# Fitting a nanobody to an actinomycete protein

The target is a cytoplasmic protein from Actinomycetes, and the sequence used here may be a single domain of it. The site is mostly helical, with a short stretch of loop, and mixes charged side chains with nonpolar ones.

Target sequence: MTREDVLETCAGLPATTDERPFGPETAVAKVVGRVFAITPLDGEVRVTLKVAPPHGEALVREHDWIVPGYHMNKRHWITVTVGPESDPRLVEDLIVNSYDLVVAGLPRHRRP

The binder is a 122-residue nanobody with three variable loops, CDR1, CDR2 and CDR3.

Starting sequence: ELQLVESGGGLVQAGGSLTVSCAASGFIIRLIYMGWSRQAPGKERELVAGIRGGGEIEYADTVKGRFTISRDNAKNTLYLQMNSLKPEDTAMYYCARINTAGRGGRPEFAYWGQGTQVTVSG

Modelled complex:
Amino acid sequence: MTREDVLETCAGLPATTDERPFGPETAVAKVVGRVFAITPLDGEVRVTLKVAPPHGEALVREHDWIVPGYHMNKRHWITVTVGPESDPRLVEDLIVNSYDLVVAGLPRHRRP
Amino acid sequence: ELQLVESGGGLVQAGGSLTVSCAASGFIIRLIYMGWSRQAPGKERELVAGIRGGGEIEYADTVKGRFTISRDNAKNTLYLQMNSLKPEDTAMYYCARINTAGRGGRPEFAYWGQGTQVTVSG
Repeated sequence: MTREDVLETCAGLPATTDERPFGPETAVAKVVGRVFAITPLDGEVRVTLKVAPPHGEALVREHDWIVPGYHMNKRHWITVTVGPESDPRLVEDLIVNSYDLVVAGLPRHRRP
Repeated sequence: ELQLVESGGGLVQAGGSLTVSCAASGFIIRLIYMGWSRQAPGKERELVAGIRGGGEIEYADTVKGRFTISRDNAKNTLYLQMNSLKPEDTAMYYCARINTAGRGGRPEFAYWGQGTQVTVSG
């Protein structure tokens, strides 16, 4: 699974924008103005995603390639390192799960 | 507008074949996990077939070898070819976005359409 695959999974979801609010080195995927994925554009392939706290705690415990989120509320965000040890199916599913959590937090009339 | 529209259902004899389709808008189906679920009266909705953004395909054991999922990315349309149909395949068939990231890995279905009825007689 490549950085491009991570970015494409984000782009496949409705009403997604790809932005650079923190400078050119970091891609930020938003849905209706709300962040659901943060992907550095250099270095290791990583994605920072929203998660329900009990689910995030279990993921961090179960997988060495998942840690509490960098620069985000660590109870609600995880950072996933994509590489030989990661499961690409789980990474894809976690991206979609983050999107769904963010959409669920929107007023119903603003949801895509 | 976000929409999934299933079509192609109908009445078919046991041993027959049928193709159902799902026209999608608002999703780019080649980039996300999409598939078919079905629900027979009095039963839980179950995954029938799914195709991931990378092209990996999964089938329920009960349909493996008989059903084929495919997609036309240019038309943003998902298909399920059903061969060797049995009365047990009678159900409402739904196109849906699939997610298995939840605890236990159980499939969850979102953004399903109104469904298309498949009835296998006899």

On the target, the site includes E8, T9, G12, L13 and P14, along with H55 and a helical stretch from R89 to D100. Numbering runs sequentially along each chain and follows no antibody scheme. Every structure, and every gain or loss in binding, is a computational estimate rather than a measurement.

Each round changes the current lead, the best design so far, beginning with the starting sequence. Changed residues always belong to the binder.

## The binder's three loops

Could F27->T + R52->K, in CDR1 and CDR2, give the binder a tighter modelled hold on the target? The starting design has no reliable placement, so the partners of these residues are unknown. No, a looser hold is predicted. The variant cannot be placed either, leaving no contacts to explain the loss.

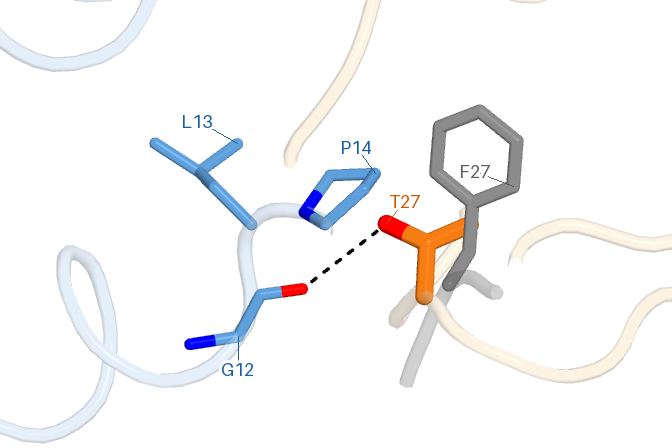
F27->T is shown with the old side chain in gray, the new one in orange, and target G12, L13 and P14 in blue. These views use one predicted model apiece and draw its polar contacts as dashes; a bond that most other predictions lack is treated as absent in the text.

Is the L31->P + T100->R + G102->S + E108->R variant, altered at CDR1 and CDR3 positions with no known contacts, expected to be a weaker or stronger partner? Weaker, the prediction suggests. Its position remains uncertain. Adding proline and removing glycine both restrict a backbone, but no one change can be blamed.

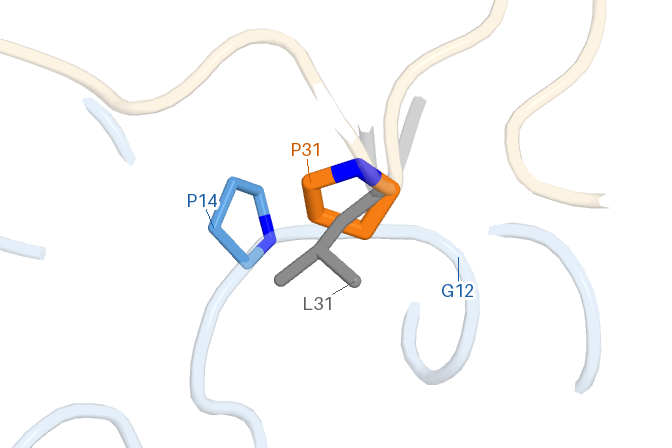
L31->P appears near target G12 and P14, with the old binder overlaid on the new pose.

Is the F27->V + R97->K variant, again altered at CDR1 and CDR3 positions without known partners, predicted to bind less well than the current lead? Yes, less well, as computed. The variant loses an aromatic ring and keeps the charge at position 97, but without a dependable complex the cause is unclear.

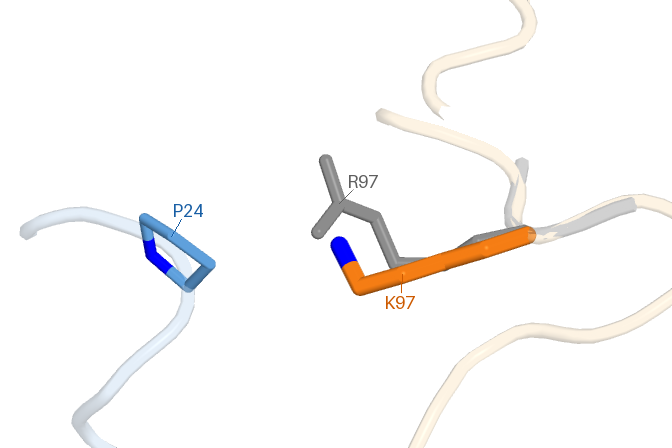
R97->K appears near target P24, with the old binder overlaid on the new pose.

Is R97->W worth making on its own, with the arginine's contacts still unknown? Probably not; binding is predicted to fall. Trading a positive charge for a large ring here produces no settled arrangement on the target.

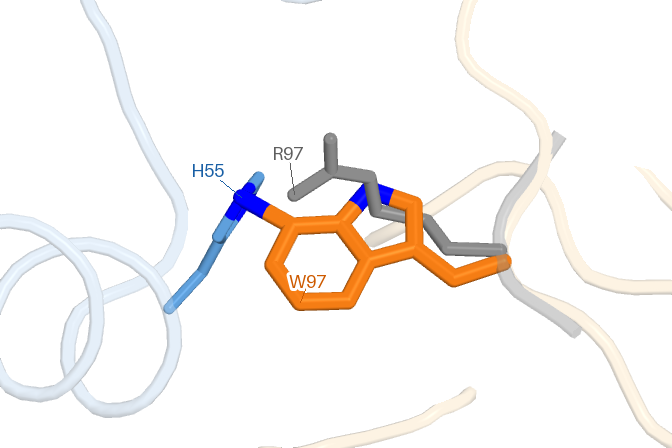
R97->W appears near target H55, with the old binder overlaid on the new pose.

Is N99->Q, at another CDR3 position with no assigned partner, expected to enhance affinity, reduce it or leave it alone? It reduces computed affinity. Glutamine carries the same amide one carbon farther out, but the structure is too uncertain to show why that matters. The starting design remains the current lead.

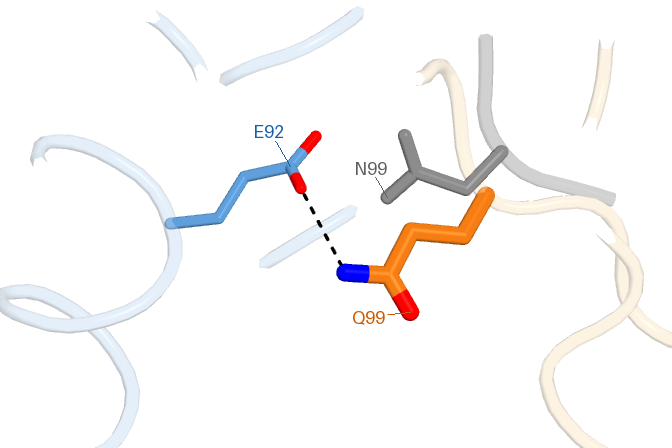
N99->Q appears near target E92, with the old binder overlaid on the new pose.

Could R103->W, replacing a CDR3 arginine whose contacts are unknown, tighten the binder's modelled hold? Yes, a tighter hold is predicted. The binder now takes a credible position, with W103 resting against target P54, H55 and A58. The broad ring plausibly suits this largely uncharged patch better than a flexible, charged chain. This variant becomes the current lead.

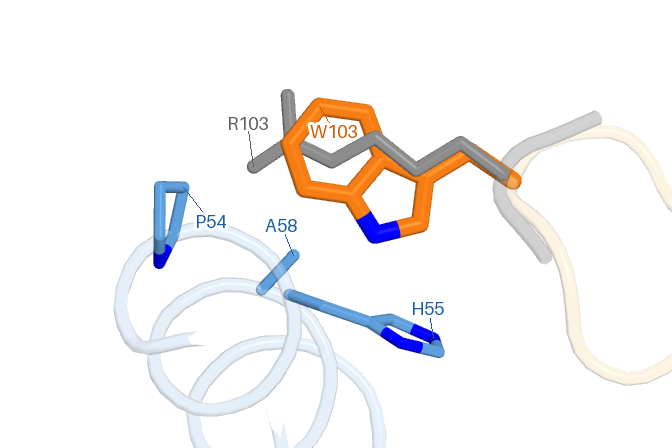
R103->W is shown beside target P54, H55 and A58.

## The target surface around G12 and E92

Is the I32->R + R97->N variant computed to be a weaker or stronger partner? In CDR1, I32 lies against target G12 and L13, while R97 in CDR3 touches target L13 and V96 and forms a salt bridge, a pairing of opposite charges, with D100. Much weaker, by prediction. The binder no longer has a reliable placement. Putting a charge against a nonpolar patch and removing a salt bridge could each contribute.

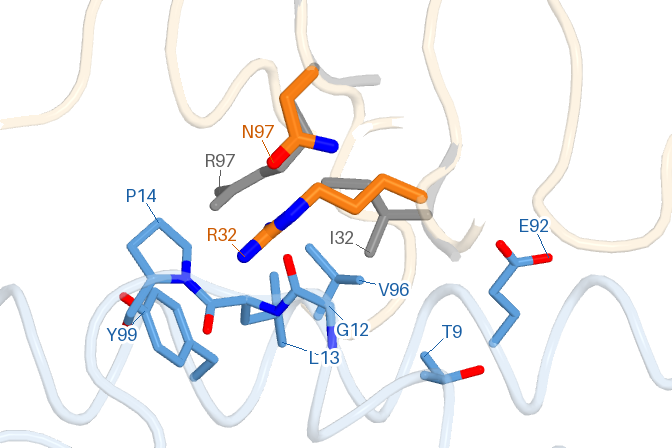
I32->R + R97->N is overlaid on the earlier pose, among target residues including G12, L13 and V96.

Is the L31->Y + R52->Y + N99->D + W103->Y variant expected to bind less well than the current lead? Binder L31 touches target E8 and G12, and binder R52 pairs with target E92 and D93 while lying against the like-charged R89. Binder N99 meets target V96 and hydrogen-bonds to the D93 backbone, and binder W103 covers the patch around target H55. Yes, it is predicted to bind far less well, and no trustworthy complex emerges. Removing a positive charge and adding a negative one beside an acidic helix is a likely cause, though the four effects cannot be separated.

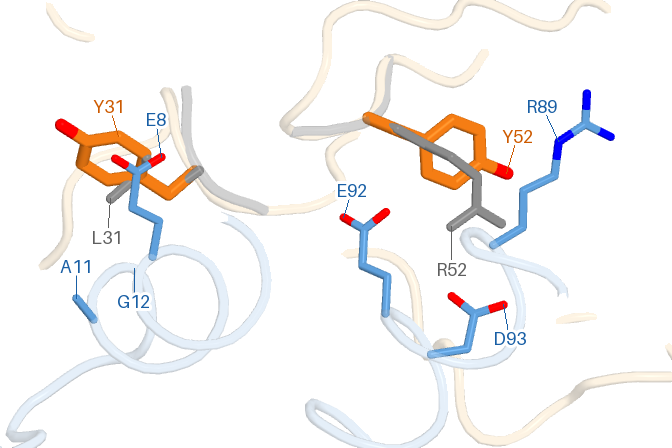
L31->Y + R52->Y is overlaid on the earlier pose, with target E8, A11, G12, R89, E92 and D93.

Is L31->V + G54->R + W103->E + R106->A worth making? Binder L31 sits against target E8 and G12, and binder W103 against target P54, H55 and A58, while G54 in CDR2 and R106 in CDR3 have no lasting partners. Probably, yes; a gain in binding is predicted, and all four changes carry forward.

Binder V31 fits against target E8, T9 and G12 and makes a backbone hydrogen bond to T9. Binder R54 reaches target P88, E103 only grazes target H55, and A106 stays free. Elsewhere, binder R30 gains a salt bridge to target E8, while binder I32 leaves target G12 and L13 and binder L2 leaves target P112. A better-seated CDR1 may outweigh the lost tryptophan contacts, but no single change can take the credit.

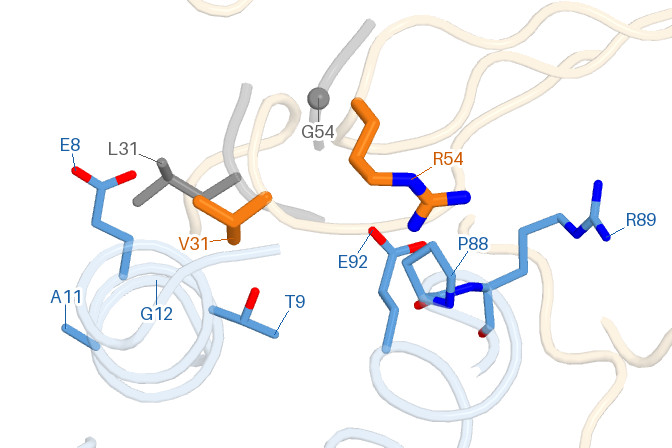
L31->V + G54->R is shown among target residues including E8, T9, G12 and P88.

## CDR2 and the acidic helix

Is R52->E predicted to be affinity-enhancing, affinity-reducing or neutral? The arginine lies along target R89 and forms salt bridges with target E92 and D93. It is computed to be strongly affinity-reducing. The variant has no dependable position. This lone charge reversal probably turns attraction to two acidic side chains into repulsion, which the nearby positive charge of target R89 does not offset.

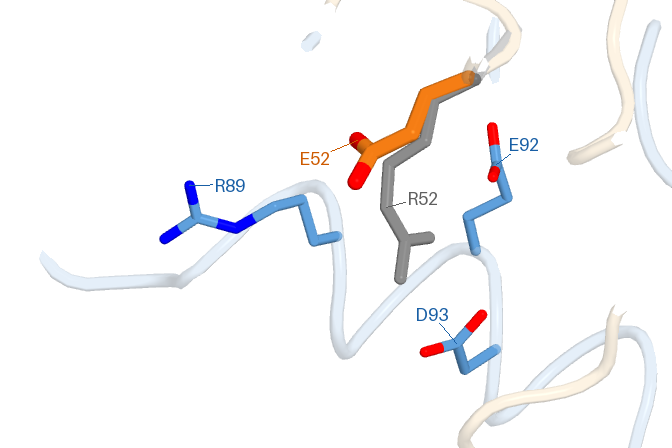
R52->E is overlaid on the earlier pose, beside target R89, E92 and D93.

Could R54->T + N99->T give a tighter predicted hold? Binder R54 rests on target P88, and binder N99 now only brushes target D93, V96, N97 and D100. No, a far looser hold is expected. The binder's placement becomes uncertain, and such modest contacts do not readily explain so large a loss. Threonine branches close to the backbone and might disturb either loop.

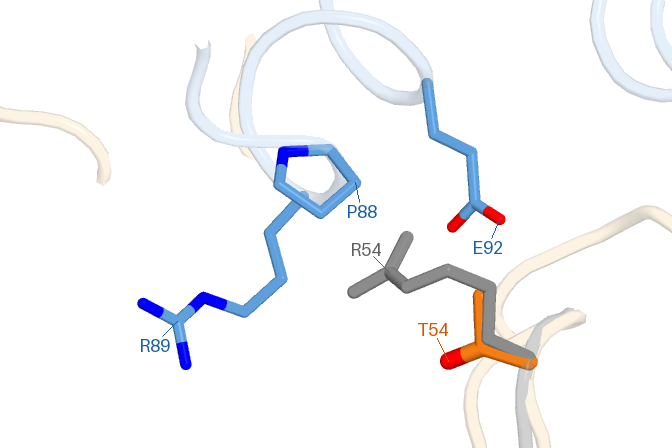
R54->T is overlaid on the earlier pose, beside target P88, R89 and E92.

Is G53->S + R54->G expected to make a weaker or stronger partner? Binder G53 hydrogen-bonds through its backbone to target E92, and binder R54 touches target P88. Stronger, the prediction suggests, and this becomes the current lead. S53 keeps the backbone bond and adds a side-chain hydrogen bond to target E92, while the restored G54 gives up target P88. Serine's small hydroxyl seems well suited to the carboxylate, although the flexibility of glycine next door may also help.

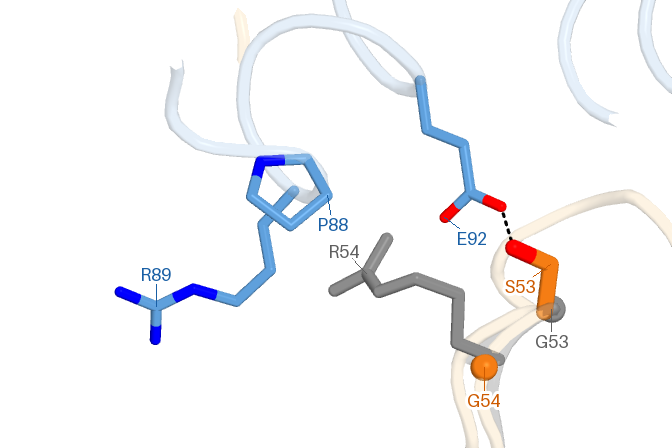
G53->S + R54->G is shown beside target P88, R89 and E92.

## Contacts across the site, from P14 to D100

Is the F27->E + R97->M variant computed to bind less well than the current lead? Binder F27 lies against target P14, and binder R97 touches target V96 and pairs with D100. Yes, far less well in the prediction, with no convincing placement. Glutamate is probably a poor substitute for a ring against proline, and methionine offers a long chain without the charge needed for a salt bridge. Either loss could matter.

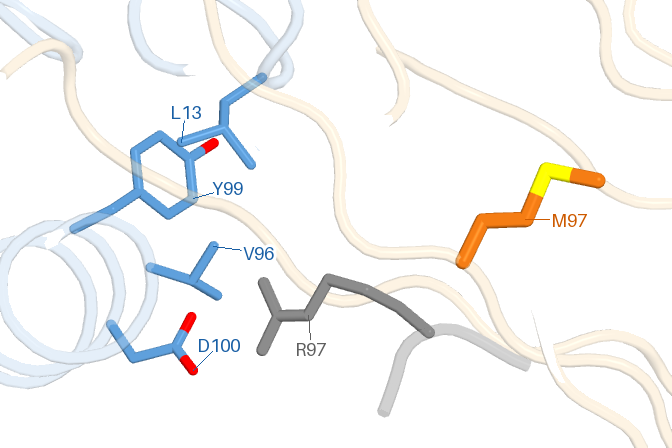
R97->M is overlaid on the earlier pose, beside target L13, V96, Y99 and D100.

Would V31->A + N99->S + E103->I + P107->L be worthwhile? Binder V31 fits against target E8, T9 and G12, and binder N99 bonds to the backbone of target D93 and touches V96. Binder E103 and P107 have no consistent contacts. Probably not; binding is predicted to fall sharply.

A31 retains only its backbone bond to target T9, and S99 merely skims target V96 and D100. I103 gains contact with target P54 and H55, while L107 finds no partner. Shortening the side chains at 31 and 99 may cost more than the new nonpolar contact returns.

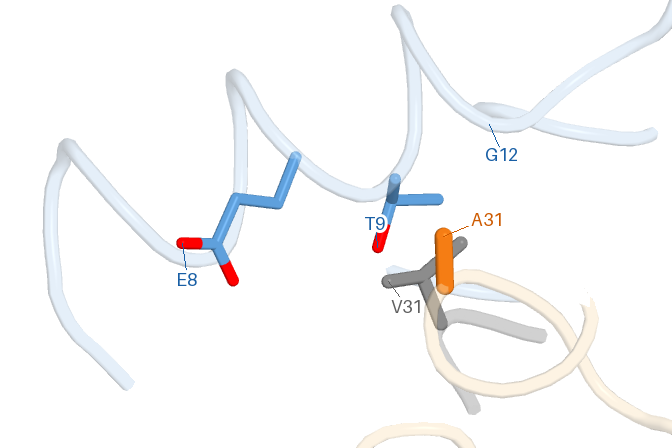
V31->A is shown beside target E8, T9 and G12.

Should G26->S + A101->S count as enhancing, reducing or neutral for computed affinity? In CDR1, G26 grazes target P14, while A101 in CDR3 touches target D93 and makes a backbone hydrogen bond to target H55. It reduces predicted affinity.

S26 brushes target L13 and P14, and S101 keeps the alanine's contacts and adds target L94. Binder N99 and T100 gain contacts with target D93, but binder L2 leaves target P14 and binder R52 loses its bond to the backbone of target R89. This mixture does not clearly explain the decline, and shows that added contacts need not improve a design.

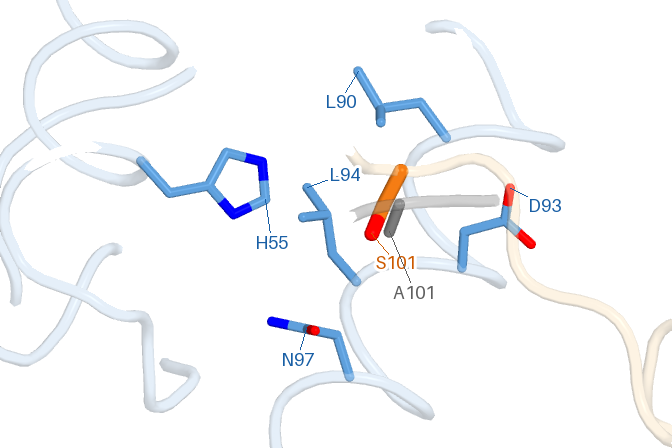
A101->S is shown among target H55, L90, D93, L94 and N97.

Could R52->Y + A101->K tighten the predicted hold? Binder R52 engages target R89, E92 and D93, and binder A101 contacts target H55 and D93. No, the modelled hold is much looser. The complex can no longer be placed with confidence. Tyrosine cannot replace the salt bridges, and lysine may be too long for the alanine's space despite the acid nearby.

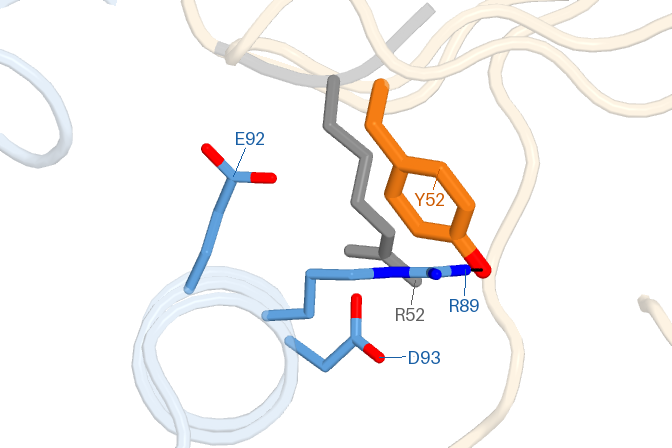
R52->Y is shown with target R89, E92 and D93.

Is the S53->N variant expected to be a weaker or stronger partner, given that this CDR2 serine bonds to target E92 through both backbone and side chain? Weaker, it appears from the prediction. N53 hydrogen-bonds to target T9 and gives up E92. The longer amide probably misses the geometry that suits serine, and its new bond does not seem to compensate.

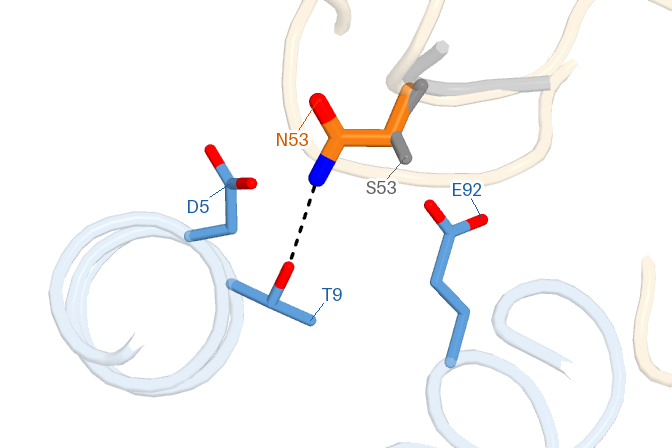
S53->N is shown beside target D5, T9 and E92.

Is the R52->I + R97->V variant predicted to bind less well than the current lead? Binder R52 contacts target R89 and pairs with E92 and D93, while binder R97 contacts target V96 and pairs with D100. Yes, it is expected to bind far less well. No reliable arrangement remains, plausibly because short, nonpolar side chains cannot replace either arginine's attraction to the acidic helix.

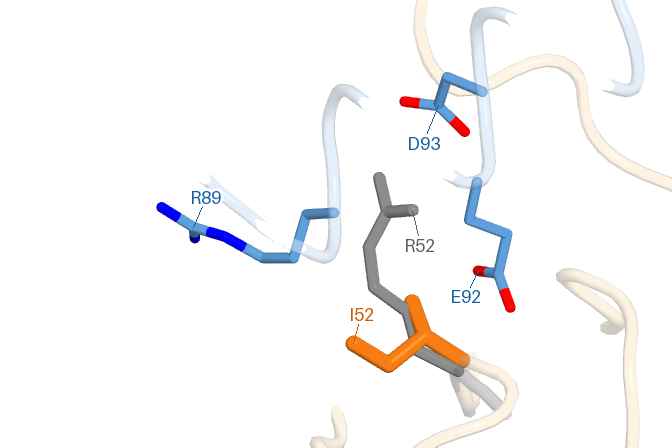
R52->I is overlaid on the earlier pose, beside target R89, E92 and D93.

## The whole interface

The best design comes from the G53->S + R54->G round. It differs from the start by L31->V + G53->S + R103->E + R106->A and is predicted to bind far better, with moderate confidence in the modelled interface.

Final sequence: ELQLVESGGGLVQAGGSLTVSCAASGFIIRVIYMGWSRQAPGKERELVAGIRSGGEIEYADTVKGRFTISRDNAKNTLYLQMNSLKPEDTAMYYCARINTAGEGGAPEFAYWGQGTQVTVSG

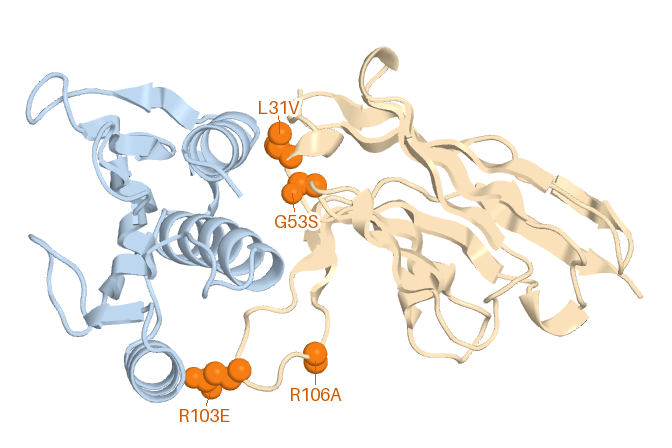
The final complex shows the target in pale blue and the binder in pale orange, with side chains that differ from the start as orange spheres.

The predictions favor positive charges that reach the target's acidic helix: binder R52 for target E92 and D93, and binder R97 for target D100. Every variant that replaces either arginine fares worse, although only R52->E and R97->W are tested alone. Further salt bridges join binder R30 to target E8 and binder E56 to target R89, but neither position is varied.

Around these charges, the predictions favor closely sized side chains. These are serine at 53 for target E92, asparagine at 99 for target V96 and the D93 backbone, and alanine at 101 beside target H55. In CDR1 they favor nonpolar groups, with valine at 31 against target E8, T9 and G12, and phenylalanine at 27 joining binder L2 and Y111 on target P14. Most of these preferences rest on combined changes. Position 103 looks less essential, since tryptophan helps there but the best design does without it.

The predictions argue against an acid at 52, uncharged replacements for either key arginine, and longer side chains at 53 or 99. More tentatively, they also disfavor shrinking V31 or N99 and enlarging A101.